A phenylalanine sat on a helix of the target, a histidine kinase from Chloroflexota, with an acidic residue about a turn away on either side. That helix and nearby loops offered a helical minibinder a mix of nonpolar surface and negative charge. The structures and outcomes described here were all computed, not measured, with each effect resting on a prediction model's assessment of the interface.

Target sequence: MTEVQEASVLVVEDNMDNMFVVVELLHHEVGVYFVDSTVTGYELFKMLDNKPNLTPHLILLDIQIPGEDGYTVLKRIRQHPRLTTTRVVAITANVMPQDVERATQAGFDGFIGKPINFERFPEQIKRILQGEAIWEAQ

Starting binder: DSEIEDVERIVEALLKLFDNPDNEENRQQLIMLLRLLLRVMERIVRRKGDPDFPELKEEIEAIRRAAEKGDKETFEEEAEKFMRRLERQ

Modelled complex:
């Protein structure tokens, strides 16, 4: 269980306007103080190399980043020695039941559909930080 | 003041979205950011306990109406007025 003001959340999103929305929601509606953001899974691992003390509690991973397989990124996250306790939640517009099942079987800790629901997102994040699995199409 | 800086960042993001009105994703982002801006402004006003609260509340409503009409120029003018008034507090 992690209090939101002590939580470290990392957002991986290649659309800068979407990234800004998510980061500001985390800050202002959820109350997360420690938010980092990057644009791809490749840049995520460069960020971890450059910030050896960065140990996020939660990664919000957009799995629809062009040119990048989000499931491959997840596998690399799971193999990273600093991220063994990090929860990884998929964010995606592909919310069909087979997409949810694929994300579950791949080992994501949760799934949030796009577009982000302004009213539900803060509660979704708080529940994730408390250890709950969220599997919600929106 | 970090509260004013937060408001300014959100306003700048909204102004950028006004410039690119043509796609549904930008409209969705605009709606979400506007709702966020209004909540942040209301929390700041409530926390300050200012005798000018009714006037700030009316400015918040003016900002909302301008944004909903797509009136970028009025939105920018009212948002700047709100931030200037907040700086004097």
């Amino acid at each position: 269980m992690t209090e939101v003001q002590e939580a470290s959340v990392l957002v991986v999103e290649d659309n800068m306007d979407n990234m800004f929305v998510v980061v500001e929601l985390l800050h202002h509606e959820v109350g997360v103080y420690f938010v980092d953001s990057t644009v791809t899974g490749y840049e995520l691992f460069k960020m971890l190399d450059n910030k050896p003390n960065l140990t996020p509690h939660l990664i919000l991973l957009d799995i629809q980043i062009p040119g990048e397989d989000g499931y491959t990124v997840l596998k690399r996250i799971r193999q990273h020695p600093r991220l063994t306790t990090t929860r990884v939640v998929a964010i995606t517009a592909n919310v069909m039941p087979q997409d949810v099942e694929r994300a579950t079987q791949a080992g994501f800790d949760g799934f949030i559909g796009k577009p982000i629901n302004f009213e539900r997102f803060p509660e979704q994040i708080k529940r994730i930080l408390q250890g709950e699995a969220i599997w919600e199409a929106q | 003041d970090s509260e004013i800086e937060d408001v300014e960042r959100i306003v700048e993001a909204l102004l950028k979205l006004f410039d690119n009105p043509d796609n549904e994703e930008n409209r969705q982002q605009l709606i979400m950011l506007l709702r966020l801006l209004l909540r942040v402004m209301e929390r700041i006003v409530r926390r300050k306990g200012d005798p000018d609260f009714p006037e700030l509340k009316e400015e918040i409503e003016a900002i909302r109406r301008a944004a909903e009409k797509g009136d970028k120029e009025t939105f920018e003018e009212e948002a700047e007025k709100f931030m200037r008034r907040l700086e004097r507090q």

The binder's first helix met that phenylalanine, F20, with R9 and A13, and R9 also paired with target E24. From the second helix, Q29, M32 and L33 gathered around target V21, while R35, R39 and R43 reached the target's E29 and E119. This design was the first reference, and a variant replaced the reference only by improving on it.

Incorporating M32R+R35N was predicted to reduce affinity sharply. Binder M32 had rested on target V21 and I116, and R35 had lain against F118 while pairing with E119. The variant could not be placed reliably. A charge on nonpolar surface and a lost salt bridge were both plausible causes, but their effects could not be separated.

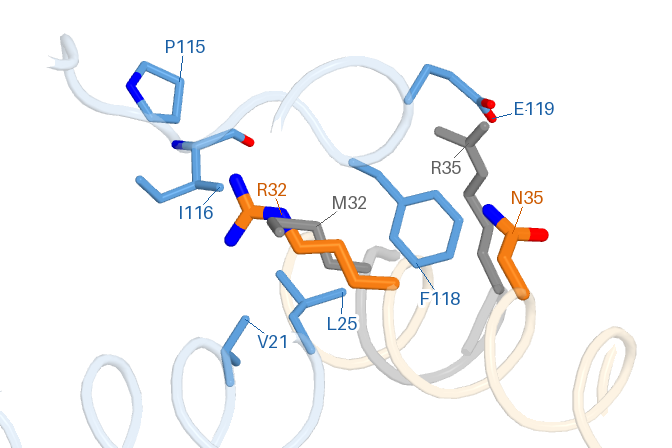
M32R+R35N laid onto the reference pose, with old side chains gray, new ones orange, and target residues, including V21, I116, F118 and E119, blue. Only one of the repeated predictions is pictured each time, with dashes for its possible hydrogen bonds; the discussion ignores those that don't recur across predictions.

The K16H+L33P variant probably bound the target worse. K16, on the binder's first helix, had made no lasting contact, whereas L33 had covered target F20 and V21. No dependable binding mode emerged. I suspected the proline, which lacks the amide hydrogen a helix needs and would give up much of leucine's packing.

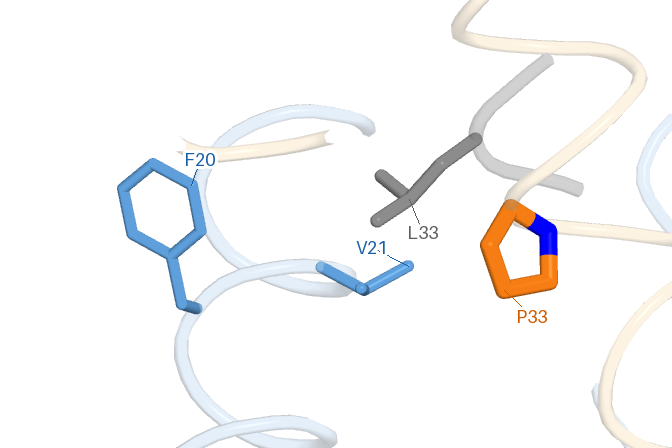
L33P beside target F20 and V21.

It was through I10V+R35F that the binder was next modified, and its predicted affinity fell steeply. Binder I10 had only grazed target F20, E24 and H28, while R35 had engaged F118 and E119. Phenylalanine might suit an aromatic neighbour but cannot pair with glutamate. With two swaps and an uncertain complex, however, that explanation stayed tentative.

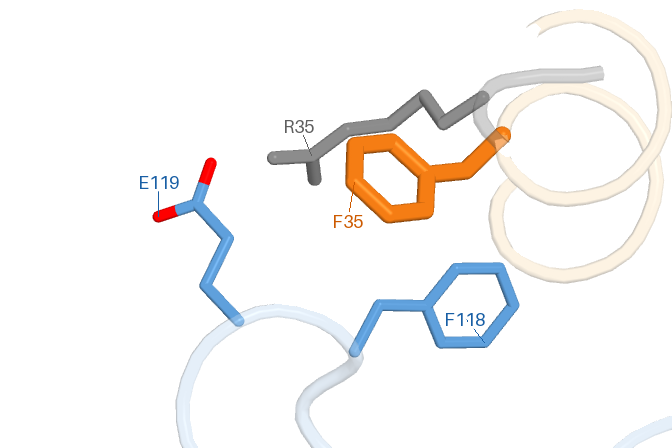
R35F with target F118 and E119.

What Q29H+R43V did, basically, was greatly reduce modelled binding. Binder Q29 had touched target D17 and V21 and hydrogen-bonded to N18. Further along the second helix, R43 had bonded to the backbone of target H28 and paired with E29. The binder no longer docked convincingly, perhaps because valine cannot make arginine's bonds, or because histidine imitates glutamine's geometry poorly.

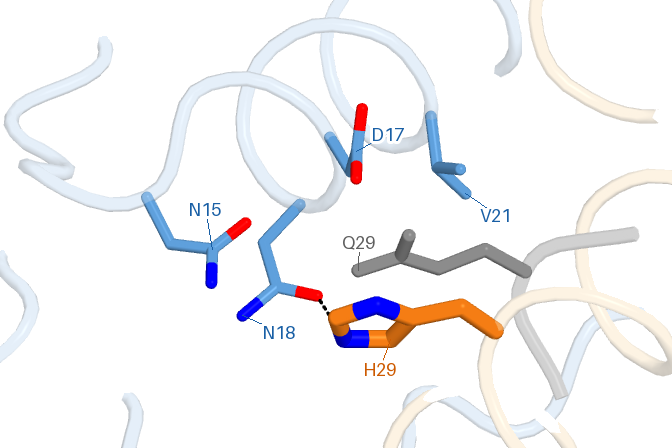
Q29H among target N15, D17, N18 and V21.

With A13W, the binder was expected to bind far less tightly. The alanine's methyl group had sat directly against target F20, and this single swap left no trustworthy arrangement of the two chains. A broad, rigid indole was probably too much to fit where the first helix passed so close to the ring.

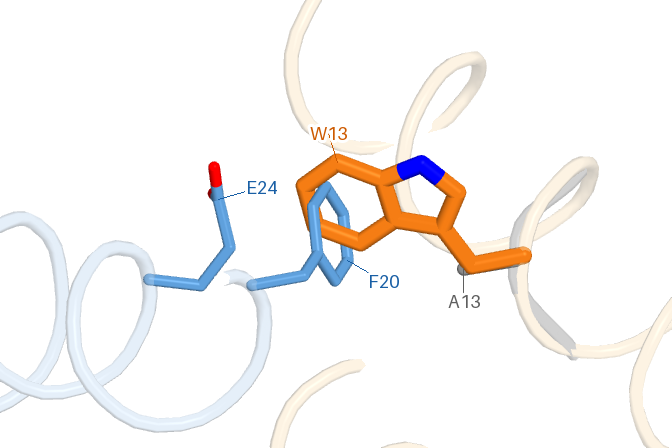
A13W laid onto the reference pose near target F20 and E24.

For the binder in complex with the target, K16H alone was computed to be an affinity-enhancing change. Where lysine had found no steady partner, histidine hydrogen-bonded to target D17, perhaps because its shorter side chain was easier to hold in place. Binder R39 also settled against target E29 and lost its bridge to E119. This variant became the reference, and it pointed to proline as the trouble in K16H+L33P.

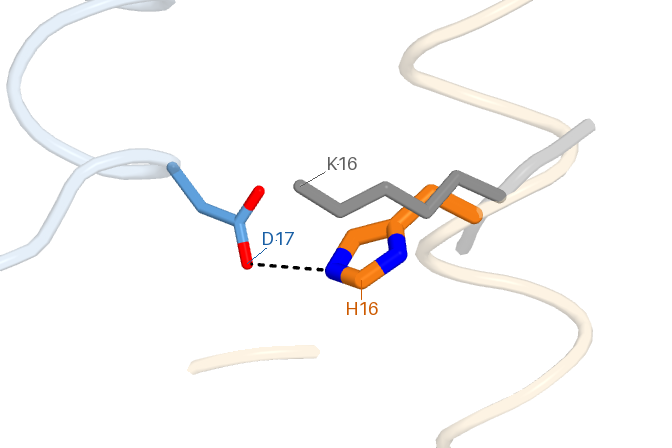
K16H next to target D17.

Incorporating L17I+E25S was predicted to cut affinity severely. Binder L17, on the first helix, had leaned on target D17, and E25, on the second, had hydrogen-bonded to target N18. Isoleucine branches closer to the backbone than leucine, and serine has less reach than glutamate. Either could have mattered, and the structure was too uncertain to say which.

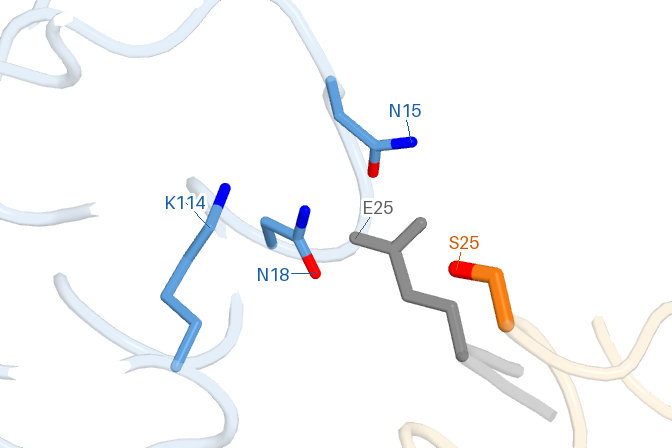
E25S near target N15, N18 and K114.

The M32V variant bound the target better, according to the prediction. Methionine had contacted target V21 and I116, whereas valine kept V21 and exchanged I116 for L25 and F118. Binder L36 also reached target L25. Binder E25 and Q29 lost their hydrogen bonds to target N18, though Q29 now rested against it, and R39 eased off target E29. The compact side chain may have let the second helix seat better on the nonpolar patch. M32V joined K16H in the reference.

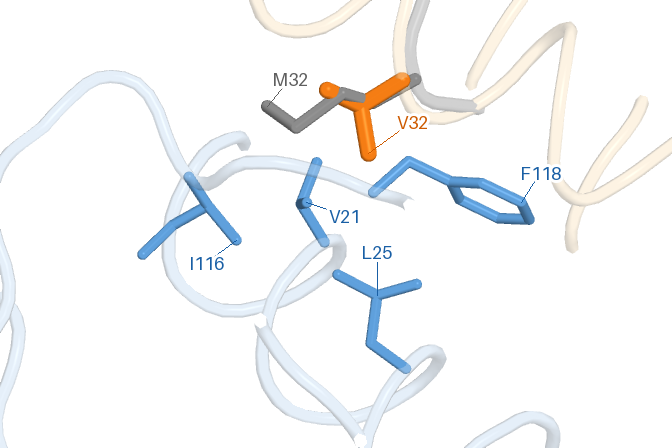
M32V among target V21, L25, I116 and F118.

It was through L36K that the second helix was then altered, and computed affinity dropped a long way. The leucine had been nestled among target E24, L25, E29 and F118, and with lysine no credible complex formed. The nearby acids might seem to invite a positive charge, but this spot apparently needed nonpolar bulk.

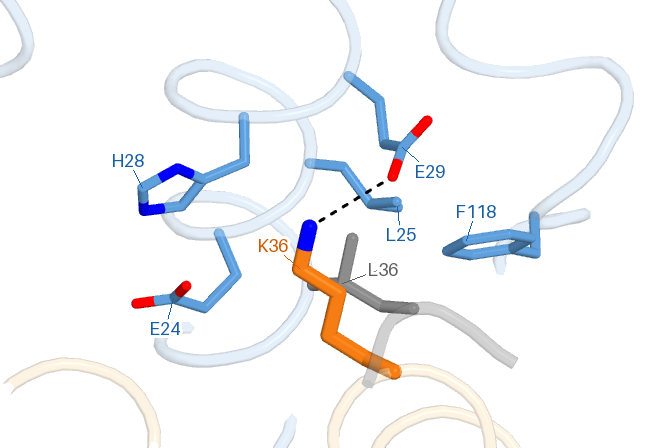
L36K with target E24, L25, H28, E29 and F118.

What R39I did was weaken predicted binding drastically. In the current reference, binder R39 bridged to target E29 and E119 and lay against F118. Isoleucine had nothing to offer those carboxylates, a likely reason why the binder's position became uncertain.

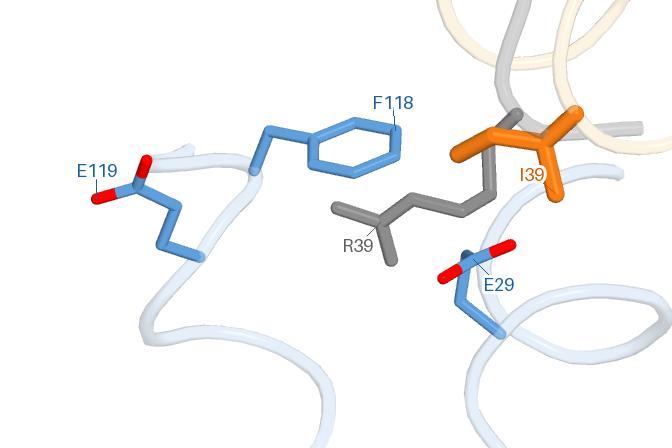
R39I facing target E29, F118 and E119.

With R39F, the binder was expected to bind much less tightly as well. The same salt bridges were forfeited, and again no reliable pose appeared. Any benefit from an aromatic ring near target F118 seemed insufficient, suggesting that this acidic corner called for a polar partner.

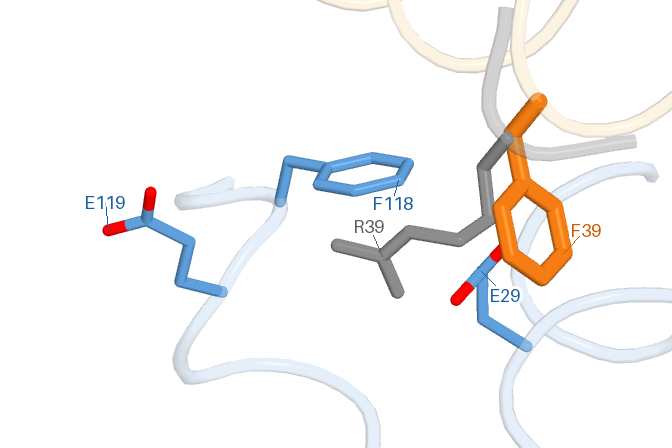
R39F facing target E29, F118 and E119.

For the modelled complex, A13V was a roughly affinity-neutral change. Valine rested on target F20 just as alanine had, with no new partner. The position evidently had room for a little more bulk, but the reference kept its alanine.

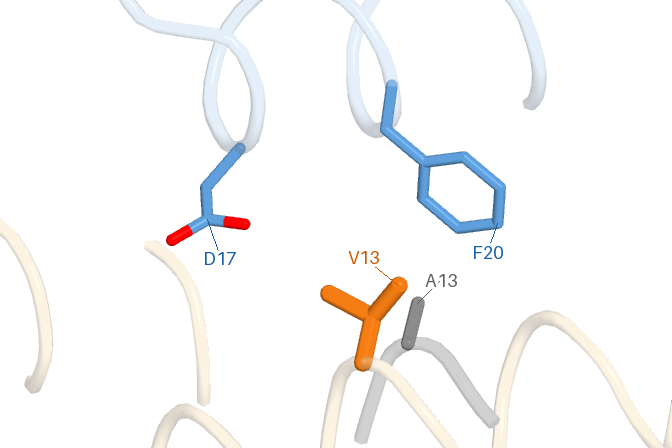
A13V beside target D17 and F20.

Incorporating A13K+R39S was predicted to boost affinity. Binder K13 kept the contact with target F20 and added a salt bridge to D17, while S39 hydrogen-bonded to target E29 in place of arginine's wider contacts. Binder Q29 regained its bond to target N18, H16 lost its bond to target D17, and L36 drew away from target L25.

Unlike tryptophan, lysine is slender and flexible, so it could plausibly run past the ring to reach the acid. Serine, unlike isoleucine or phenylalanine, kept a polar group at binder position 39. Neither swap was tested alone, so the gain belonged to the pair, and both entered the reference.

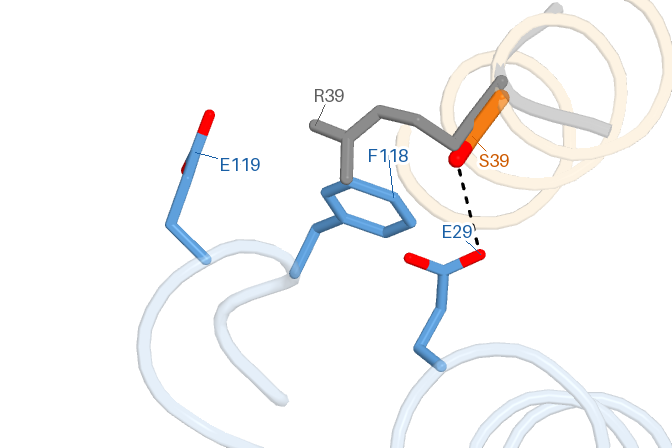
R39S facing target E29, F118 and E119.

The I10M+L33V variant probably bound the target more weakly. Binder M10 lay against target F20 and H28, which isoleucine had only brushed, and V33 still touched F20 as leucine had. Binder D6 gained a hydrogen bond to target H28 but also came close to target E24. Repulsion between those acids, or valine's smaller surface, may have outweighed the added contacts.

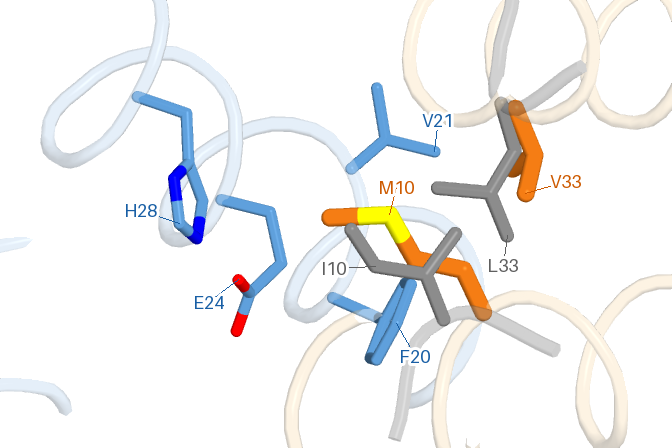
I10M+L33V around target F20, V21, E24 and H28.

It was through E24M that the binder's own E24, on its second helix, was replaced, and predicted affinity held about steady. Neither side chain made a persistent contact with the target, so there was little at the interface to gain or lose. The swap was not kept.

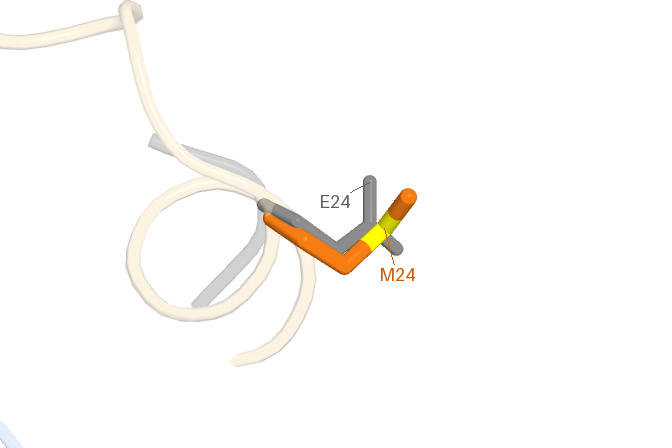
E24M on the binder, with no target residue near enough to draw.

What I10L+L36R did, basically, was reduce expected binding by a wide margin. Binder I10 had been peripheral, while L36 had pressed against target E24, E29 and F118. The variant had no well-defined placement. Its resemblance to L36K made the new charge the likelier cause, although I10L could not be cleared.

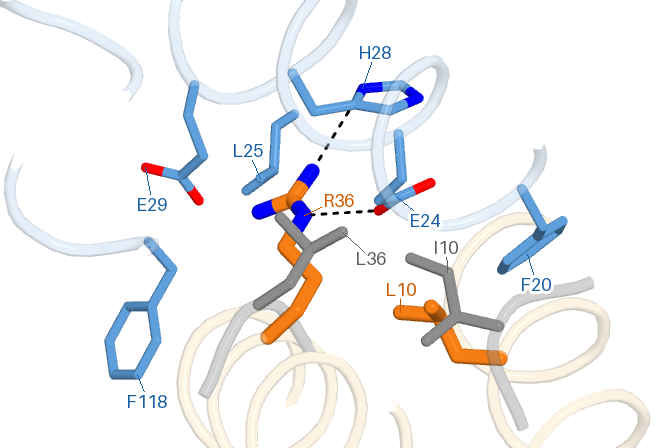
I10L+L36R with target F20, E24, L25, H28, E29 and F118.

The best design overall carried A13K+K16H+M32V+R39S. Its interface was modelled with confidence, and it was predicted to bind far better than the starting binder.

Final binder: DSEIEDVERIVEKLLHLFDNPDNEENRQQLIVLLRLLLSVMERIVRRKGDPDFPELKEEIEAIRRAAEKGDKETFEEEAEKFMRRLERQ

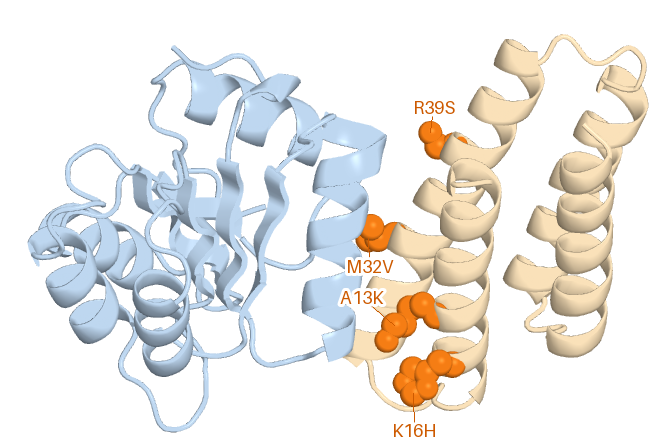
The whole final complex, with the target pale blue, the binder pale orange, and the side chains of A13K+K16H+M32V+R39S as orange spheres.

Taken together, the predictions favored a nonpolar centre with polar partners at either end. In the centre, that meant a compact valine at binder position 32 against target V21, L25 and F118, leucine at 33 against F20, and leucine at 36 against E24, E29 and F118. At one end, the preferred binder had a lysine at 13 spanning target F20 and D17, with E25 and Q29 hydrogen-bonding to target N18. Histidine at binder position 16 helped when introduced, although its bond did not persist. At the other end, binder position 39 suited a polar side chain able to engage target E29, either arginine or, alongside K13, serine.

The binder's R9, R35 and R43 remained paired with target E24, E119 and E29 respectively, though none was tested on its own. The predictions argued against tryptophan at binder position 13, proline at 33, a positive charge at 36 and hydrophobic side chains at 39. Less certainly, since those swaps came with others, they also argued against a charge at 32 or giving up the polar contacts at 25, 29, 35 and 43.